The binder covers one continuous face of the target, a GSKIP domain-containing protein from the Candida/Metschnikowiaceae yeasts. Three kinds of chemistry meet there. Target residues F97, A98, L101, L105 and L108 form a greasy helical strip. E6, E13 and E83 make an acidic patch beside the loop residues P80 and T81. R94 and K104 add positive charge near the strip. The poses and binding outcomes below come from structure prediction; none of them was measured.

Target sequence: MDVHRELRVIHDEYKSYFAECSLHLQSNLALPGDDDMFARALRRKTSVSHIRIKTGEENTHCITVCVAGWHEVGQTEYHPTFEALLNKLSPSFRNRFASELTEKLKGLS

The starting design was a 90-residue minibinder that used two of its helices. On helix 1, W15, L18, Y19, I20 and W22 lay against the target, while R26, R27 and E29 formed salt bridges. On helix 3, N77, L80, L84 and K87 covered the far end of the strip. This design was the first "current lead", the best design so far, against which each variant was compared.

Starting design: GLSEKEYKKVMEKGWNQLYILWEVLRRLEKNPKSEEYRKKAKRHLKKLKKMKKILEKAYRKEKNKERREEIKDIIKNIELAIILAEKLLS

In silico complex, binder last:
Amino acid sequence: MDVHRELRVIHDEYKSYFAECSLHLQSNLALPGDDDMFARALRRKTSVSHIRIKTGEENTHCITVCVAGWHEVGQTEYHPTFEALLNKLSPSFRNRFASELTEKLKGLS
Amino acid sequence: GLSEKEYKKVMEKGWNQLYILWEVLRRLEKNPKSEEYRKKAKRHLKKLKKMKKILEKAYRKEKNKERREEIKDIIKNIELAIILAEKLLS
């Protein structure tokens, strides 16, 4: 599983759905003068790669994915898709998704 | 009518099944010749059609006007997703 790729796909798809939608990707690569080994190790210990969102309900969530599924950082309730998790967290997401699905199919007629 | 537990379960299951198909269709659209994604899409399309029938039964059983509208809304979205899937699989 490529967690960073999965997060990028979701960010690209849904960034316009949220008041805030930002990628926070942990990198293990360091460049001279940019990162030293201590600073990099400290960042790894204090964060996991995630997408941070602020929903239409004004709630903030940090969301990531692993082999078990999509979940909020620090929680163990896993969902099969990002959309399933957001459907639980945010009625505004569900409503926006339904509108976009309708618009996509209008373009097919 | 449906108990609160029954209602929440059928609504969650319905949306989850739609979103699972949606994820597969997104990938199929980007790689239309993938036999893996075509098979996966067909499997999840069949499951979603069964879920639609379950939701239609739930709609007939439910008496609460607000719940009936919510069930009708998910059925509409499922129908749209079925149309998209069938077009991509044709």
């Amino acid at each position: 599983m490529d967690v960073h790729r999965e997060l990028r796909v979701i960010h690209d798809e849904y960034k316009s759905y949220f008041a805030e939608c930002s990628l926070h990707l942990q990198s293990n690569l360091a460049l001279p003068g940019d990162d030293d080994m201590f600073a990099r190790a400290l960042r790894r210990k204090t964060s996991v790669s995630h997408i941070r969102i602020k929903t239409g309900e004004e709630n903030t969530h940090c969301i990531t994915v692993c082999v078990a599924g999509w979940h909020e950082v620090g929680q163990t309730e896993y969902h099969p898709t990002f959309e399933a998790l957001l459907n639980k967290l945010s009625p505004s997401f569900r409503n926006r998704f339904a509108s976009e699905l309708t618009e996509k199919l209008k373009g097919l007629s | 009518g449906l108990s609160e537990k029954e209602y929440k379960k059928v609504m969650e299951k319905g949306w989850n099944q739609l979103y699972i198909l949606w994820e597969v269709l997104r990938r199929l659209e980007k790689n239309p010749k993938s036999e893996e994604y075509r098979k996966k899409a067909k499997r999840h399309l069949k499951k979603l059609k069964k879920m639609k029938k379950i939701l239609e039964k739930a709609y007939r059983k439910e008496k609460n006007k607000e719940r009936r509208e919510e069930i009708k809304d998910i059925i509409k979205n499922i129908e749209l997703a079925i149309i998209l899937a069938e077009k991509l699989l044709s």

## Variant 1: E23->H/R26->E/K87->R

With swaps at two helix 1 positions facing the target's acids and one at the end of helix 3, this variant was predicted to bind worse, and the current lead stayed. R26 had paired with target E13 and E83 and hydrogen-bonded to Y14; E26 instead sat near E13 with the same negative charge. H23 gained a hydrogen bond to E83, but R87 only grazed the L108 end, where K87 had bonded to the backbone. Charge repulsion at E26 probably contributed.

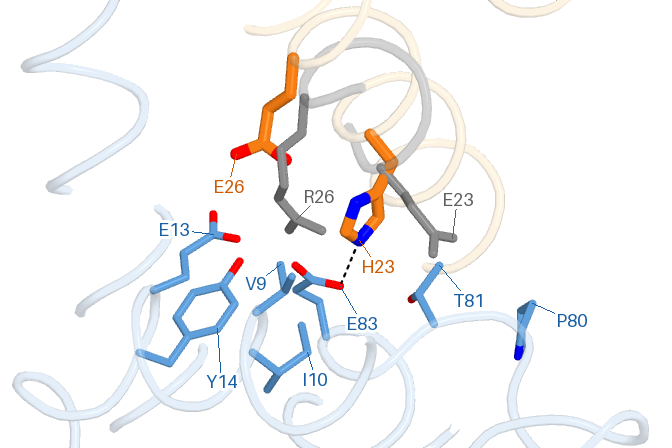
Close-up of E23->H and R26->E beside target residues E13, Y14, T81 and E83, with the old side chain gray, the new one orange and the target's residues blue. These views use one predicted model apiece and draw its polar contacts as dashes; the text goes by what most predictions agree on, which may be fewer bonds.

## Variant 2: L18->V/Y19->F/A81->M

Two swaps in the middle of helix 1 and one on helix 3 made a variant that outperformed the current lead in silico and replaced it. F19 kept Y19's contacts with target E83, A84, N87 and F97 and added T81, but gave up the hydrogen bond to N87. V18 touched F97 more lightly than L18 had. M81 lay against L101, which A81 had only brushed. The longer nonpolar side chain at 81 may have helped, though the three swaps were not separated.

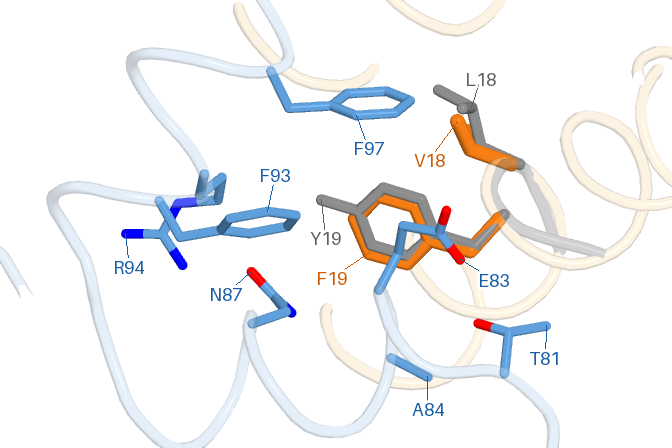
Close-up of Y19->F and L18->V beside target residues E83, A84, N87 and F97.

## Variant 3: E12->D/E29->D/L80->Y

This variant shortened two helix 1 acids and put a larger aromatic on helix 3; it scored far below the current lead, which was kept. D12 gained a salt bridge with target K88, but D29 lost the one E29 had made with K104. Y80 still met L101 and L105 but no longer T102. The shorter D29 probably could not reach K104, although the bulkier, more polar Y80 may also have hurt.

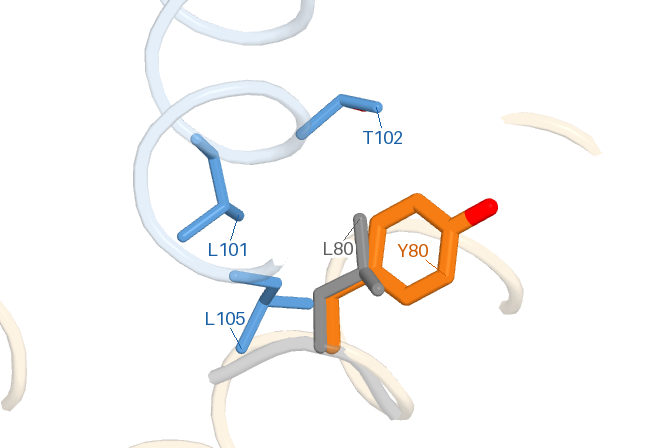
Close-up of L80->Y beside target residues L101, T102 and L105.

## Variant 4: R27->Q/L80->F

One swap removed a positive charge from helix 1 and the other placed a nonpolar ring on helix 3. Together they were expected to hurt binding badly, so the current lead was unchanged. R27 had formed a salt bridge with target E6, whereas the neutral Q27 held no lasting contact. F80, like Y80 before it, kept L101 and L105 but lost T102. The missing charge pair is a plausible cause, but the swap at 80 cannot be excluded.

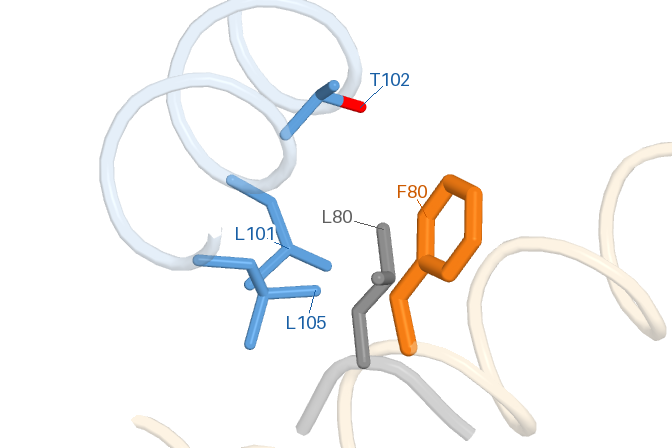
Close-up of L80->F beside target residues L101, T102 and L105.

## Variant 5: N16->W/E29->W

Large aromatics went in at two helix 1 positions, and the variant scored level with the current lead, which therefore stayed. W16 settled against target P80, which N16 had merely skimmed along with A84. W29 gave up the salt bridge to K104 but lay against K104 and L108 instead. Elsewhere, R26 lost its pairing with E13. The new nonpolar contacts may have offset the lost charge pairs.

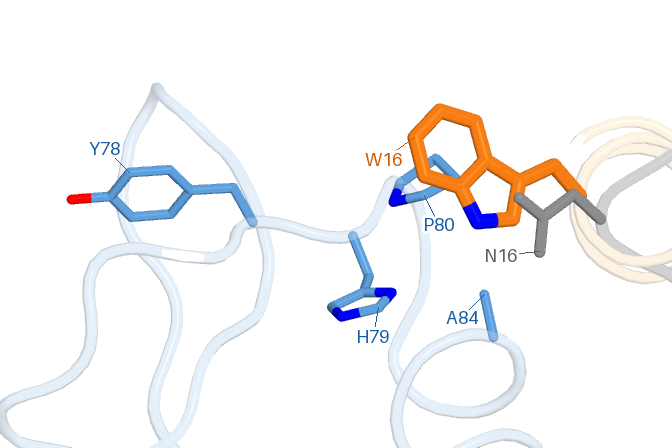
Close-up of N16->W beside target residues P80 and A84.

## Variant 6: E23->D/L28->Y

Both swaps were on helix 1, one at the T81 edge and one pointing away from the target. The variant was predicted to bind better and became the current lead. D23 still lay against target T81, but its uncomfortable like-charge neighbor was now E83 instead of E6. Neither L28 nor Y28 held a lasting target contact, and F19 lost its touch on T81. These contacts do not explain the gain, nor do they show which swap produced it.

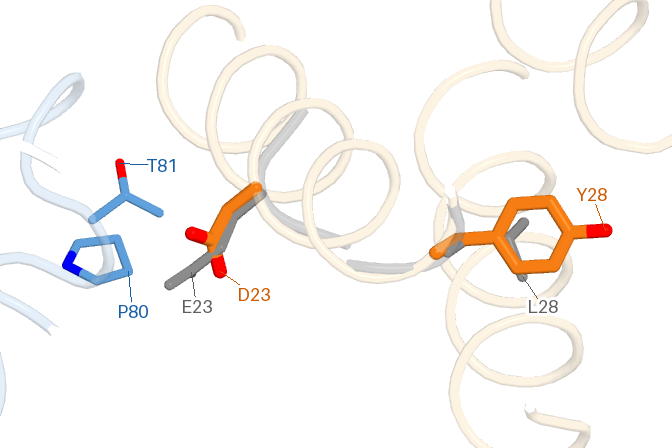
Close-up of E23->D and L28->Y near target residues P80 and T81.

## Variant 7: F19->I/E29->D

A branched aliphatic replaced the central helix 1 aromatic, and the acid at 29 was shortened again. The variant was predicted to bind far worse, leaving the current lead in place. F19 had covered target E83, A84, N87 and F97, and E29 had paired with K104. The variant's pose was too uncertain for its new contacts to be read. Loss of the aromatic ring at 19 may have mattered, with D29 a possible contributor.

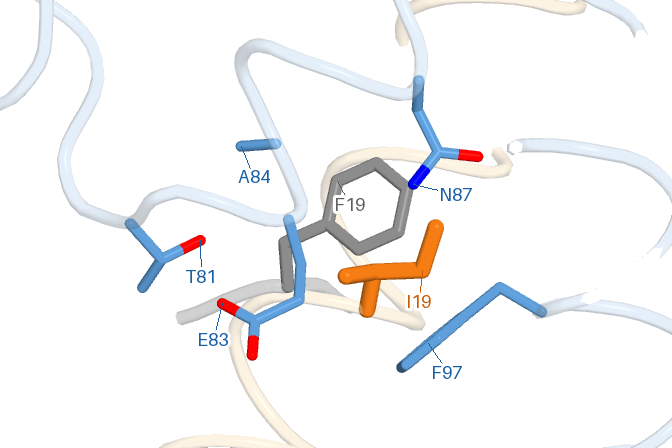
Close-up of F19->I beside target residues E83, A84, N87 and F97.

## Variant 8: N16->K/L80->M

This pair tested a charged side chain at the helix 1 edge and a flexible nonpolar one on helix 3. In silico it performed about as well as the current lead, which was retained. K16 rested against target P80, where N16 had made only light contact. M80 kept L80's contacts with L101 and L105 and added T102. M is nonpolar like L, which probably explains why it was tolerated there.

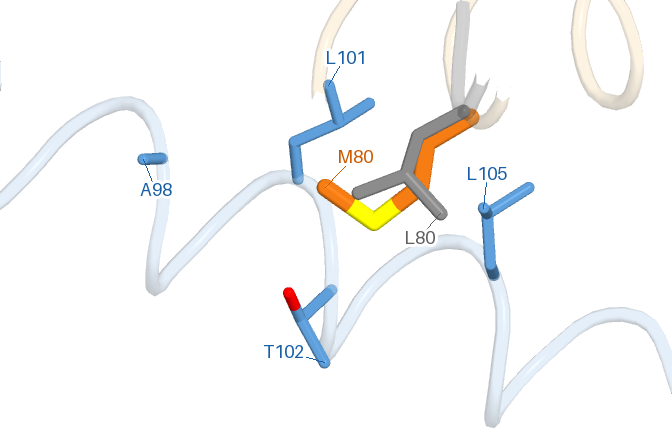
Close-up of L80->M beside target residues L101, T102 and L105.

## Variant 9: F19->K/R26->Y/R27->A

Three helix 1 swaps replaced the central aromatic and both arginines facing the acidic patch. The variant was expected to hurt binding severely, and the current lead stood. F19 had lain on target E83, A84, N87 and F97; R26 had paired with E13 and E83, and R27 with E6. No trustworthy pose emerged, so the replacements' contacts are unknown. Removing two positive charges opposite three acids probably contributed, as may the loss of the aromatic at 19.

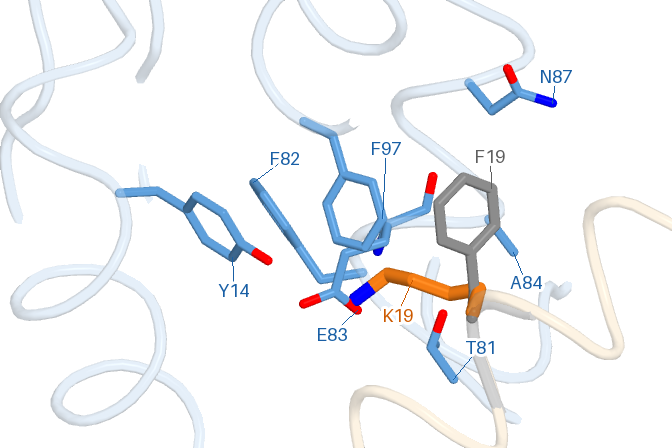
Close-up of F19->K, laid onto the earlier design's pose, beside target residues E83, A84, N87 and F97.

## Variant 10: D23->E/L84->M

One swap restored the longer acid on helix 1, and the other exchanged one nonpolar side chain for another on helix 3. The variant scored below the current lead and was not carried forward. E23 kept its contact with target T81 but returned to the neighborhood of E6, another negative charge. M84 held L84's contacts with K104 and L105 and added L101. The contacts at 84 offer no reason for the loss; crowding of like charges at 23 is only a possible one, since D23 had the same problem with E83.

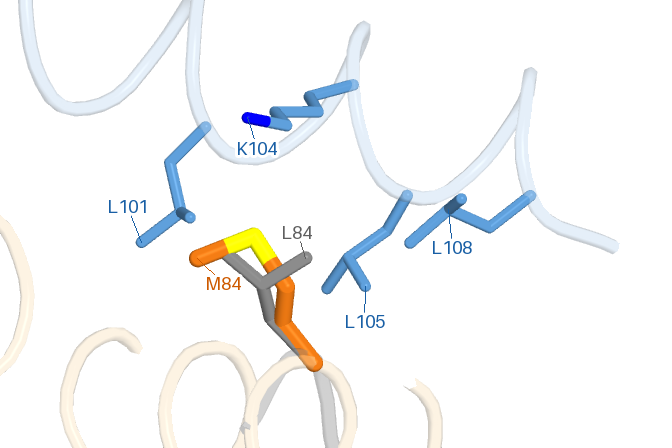
Close-up of L84->M beside target residues L101, K104 and L105.

## Variant 11: D23->L/R26->L

Leucines replaced two charged helix 1 residues near the target's acids, and this variant underperformed the current lead, which remained. L23 relieved the like-charge contact with target E83 but touched T81 only lightly. L26 lost both salt bridges, to E13 and E83, and grazed E13 and K104. The W22 hydrogen bond to E13 and the I20 contact with P80 also disappeared. A neutral side chain at 26 probably suited this acidic patch poorly.

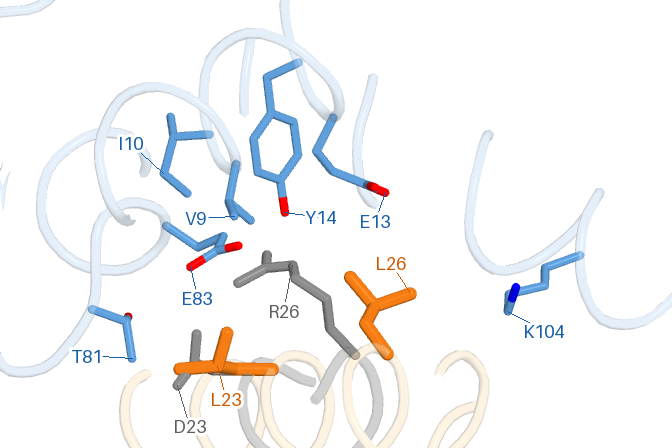
Close-up of R26->L and D23->L beside target residues E13, T81, E83 and K104.

## Variant 12: W15->F/R27->G/K87->H

Smaller side chains were placed at both ends of helix 1's contact surface, along with a swap near the end of helix 3. The result was predicted to bind worse, and the current lead was kept. F15 lay against target N87 as well as R94, and H87 still met L108. G27, however, had no side chain with which to replace R27's salt bridge to E6. Two new salt bridges to R94, from E70 and D73, did not prevent the loss. The missing charge at 27 is the clearest candidate.

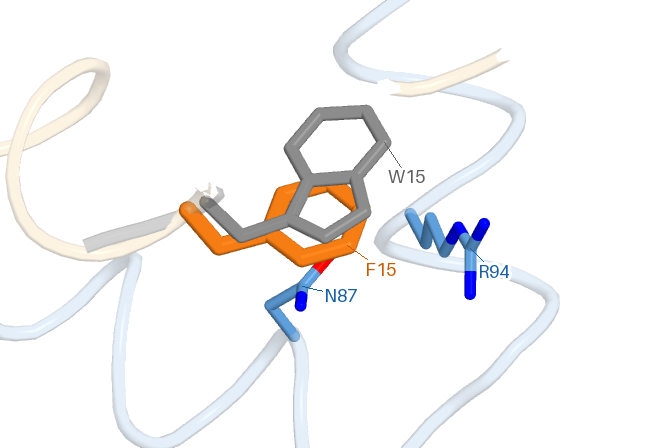
Close-up of W15->F beside target residues N87 and R94.

## Variant 13: V18->A/F19->W/D23->G

Two small residues flanked a larger aromatic on helix 1, and the variant fell far below the current lead in the predictions, so nothing changed. W19 added contacts with target F93 and R94 and a hydrogen bond to N87, but lost A84. A18 lay against F97, while G23 only skimmed T81 and E83. R26 lost its salt bridge with E83 and came near the like-charged K104. The larger W19 may have disturbed its neighbors, though the swaps were not tested apart.

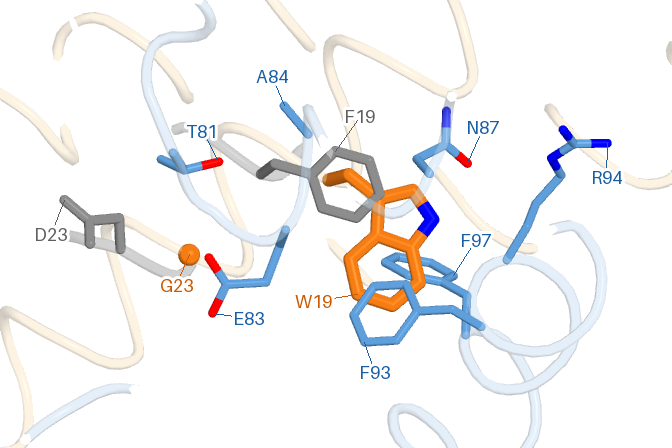
Close-up of F19->W and D23->G beside target residues E83, N87, F93, R94 and F97.

## Variant 14: N16->Q/I20->V/M81->F

Modest swaps at two helix 1 positions joined an aromatic at 81 on helix 3. This variant was predicted to bind far worse, and the current lead held. Q16 and V20 both rested on target P80, and F81 kept M81's contact with L101. The damage appeared elsewhere: W22 and L80 lost L101, and E29 lost its salt bridge with K104. The contacts do not reveal which swap was responsible.

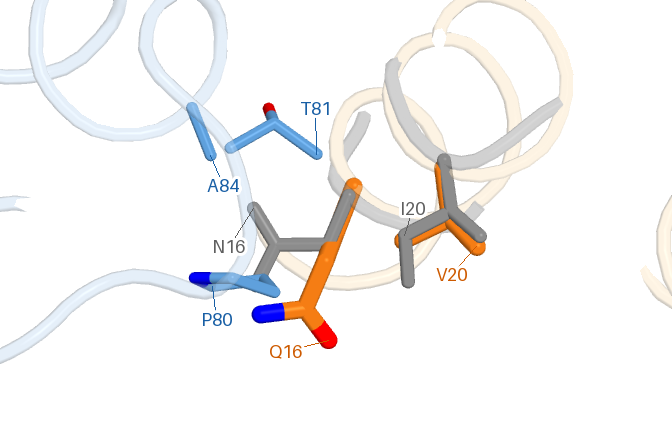
Close-up of I20->V and N16->Q beside target residue P80.

## Variant 15: F19->Y/N64->D

Tyrosine returned to the central helix 1 position, paired with a loop swap away from the target. The variant was predicted to bind about equally well, so the current lead was not replaced. Y19 covered the same target residues as F19, E83, A84, N87 and F97, and regained the hydrogen bond to N87. Neither N64 nor D64 held a lasting target contact. The two aromatics are similar in size, which probably made them nearly interchangeable here.

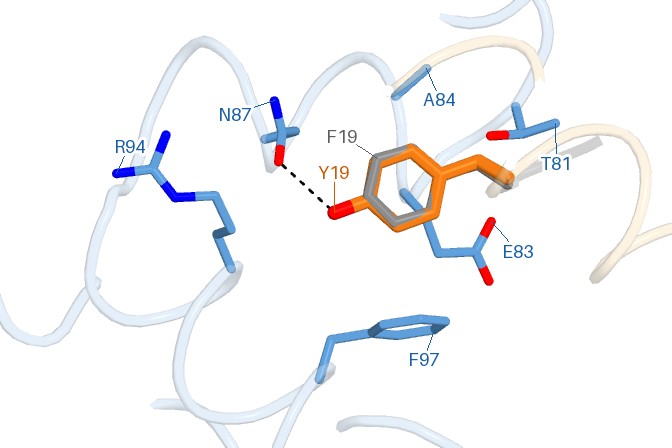
Close-up of F19->Y beside target residues E83, A84, N87 and F97.

## Variant 16: I20->W/E29->W/I83->M

Two tryptophans on helix 1 and a methionine on helix 3 gave a variant that scored below the current lead, which was retained. W20 still lay on target P80, and M83 on L105, as the original residues had. W29 touched K104 without E29's salt bridge, and W22 lost L101. E70 gained a salt bridge with R94. The bulk of W20 may have been unhelpful, but the local contacts do not settle the matter.

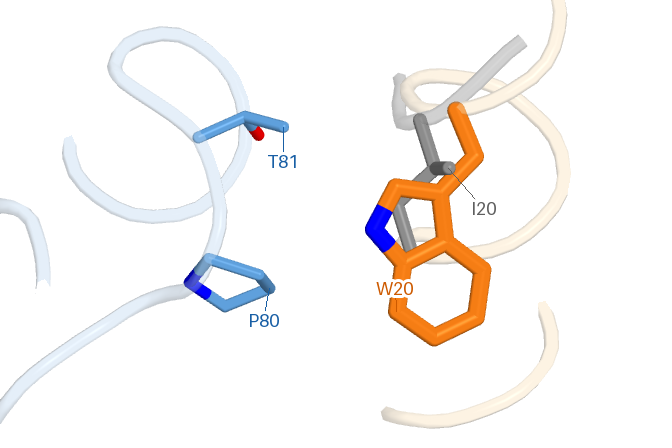
Close-up of I20->W beside target residues P80 and T81.

## Variant 17: N16->D/F19->Y

An acid at the helix 1 edge was combined with tyrosine at the central position, and no meaningful change was predicted; the current lead stayed. D16 skimmed target P80 and A84 just as N16 had. Y19 again matched F19's contacts and added the hydrogen bond to N87, while W22 lost L101. The gain of one polar contact was probably offset by losses nearby.

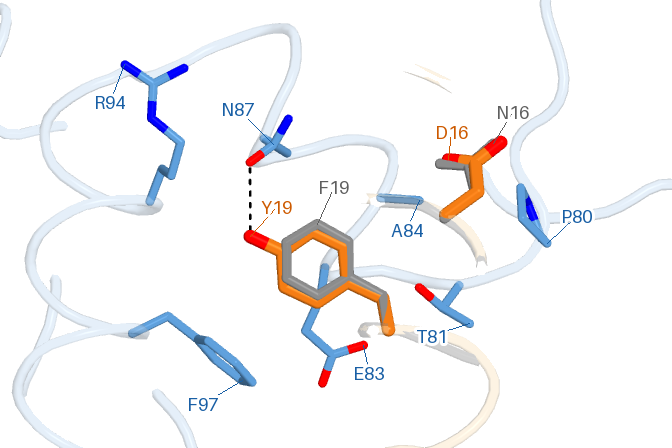
Close-up of F19->Y and N16->D beside target residues P80, A84, N87 and F97.

## The best design

The best design overall was the lead established by E23->D/L28->Y, which also carried L18->V/Y19->F/A81->M. It was predicted to bind far better than the starting design.

Final design: GLSEKEYKKVMEKGWNQVFILWDVLRRYEKNPKSEEYRKKAKRHLKKLKKMKKILEKAYRKEKNKERREEIKDIIKNIELMIILAEKLLS

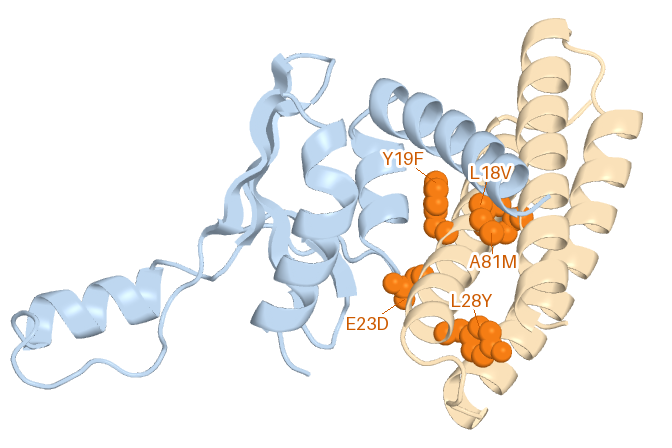
The whole final complex, with the target pale blue, the binder pale orange and the side chains that differ from the start shown as orange spheres.

## What this target wants from a binder

The predictions favor a mid-sized aromatic at binder position 19, against target E83, A84, N87 and F97. F and Y performed alike, while variants with I, K or W there fell far behind, always alongside other swaps. Opposite the acidic patch, they favor R26 and R27, which pair with E13, E83 and E6. Every variant that replaced either arginine lost ground, though never through that swap alone.

On helix 3, position 80 appears to need a flexible nonpolar side chain: L and M were both tolerated, whereas variants with Y or F did far worse. M81 belonged to an improved combination, and L84 and K87 are best kept, with less certainty. Position 29 is subtler. E pairs with K104, and D accompanied two large losses, yet W was tolerated in one variant. Position 16 accepted W, K and D with little change.

The main things to avoid are negative or neutral replacements facing the acids, a nonaromatic residue at 19, and rings at 80. D23 arrived with an improvement, but its benefit remains unexplained and was never isolated. More contacts did not reliably mean a better prediction, so each swap is best judged by what it does to its neighbors as well.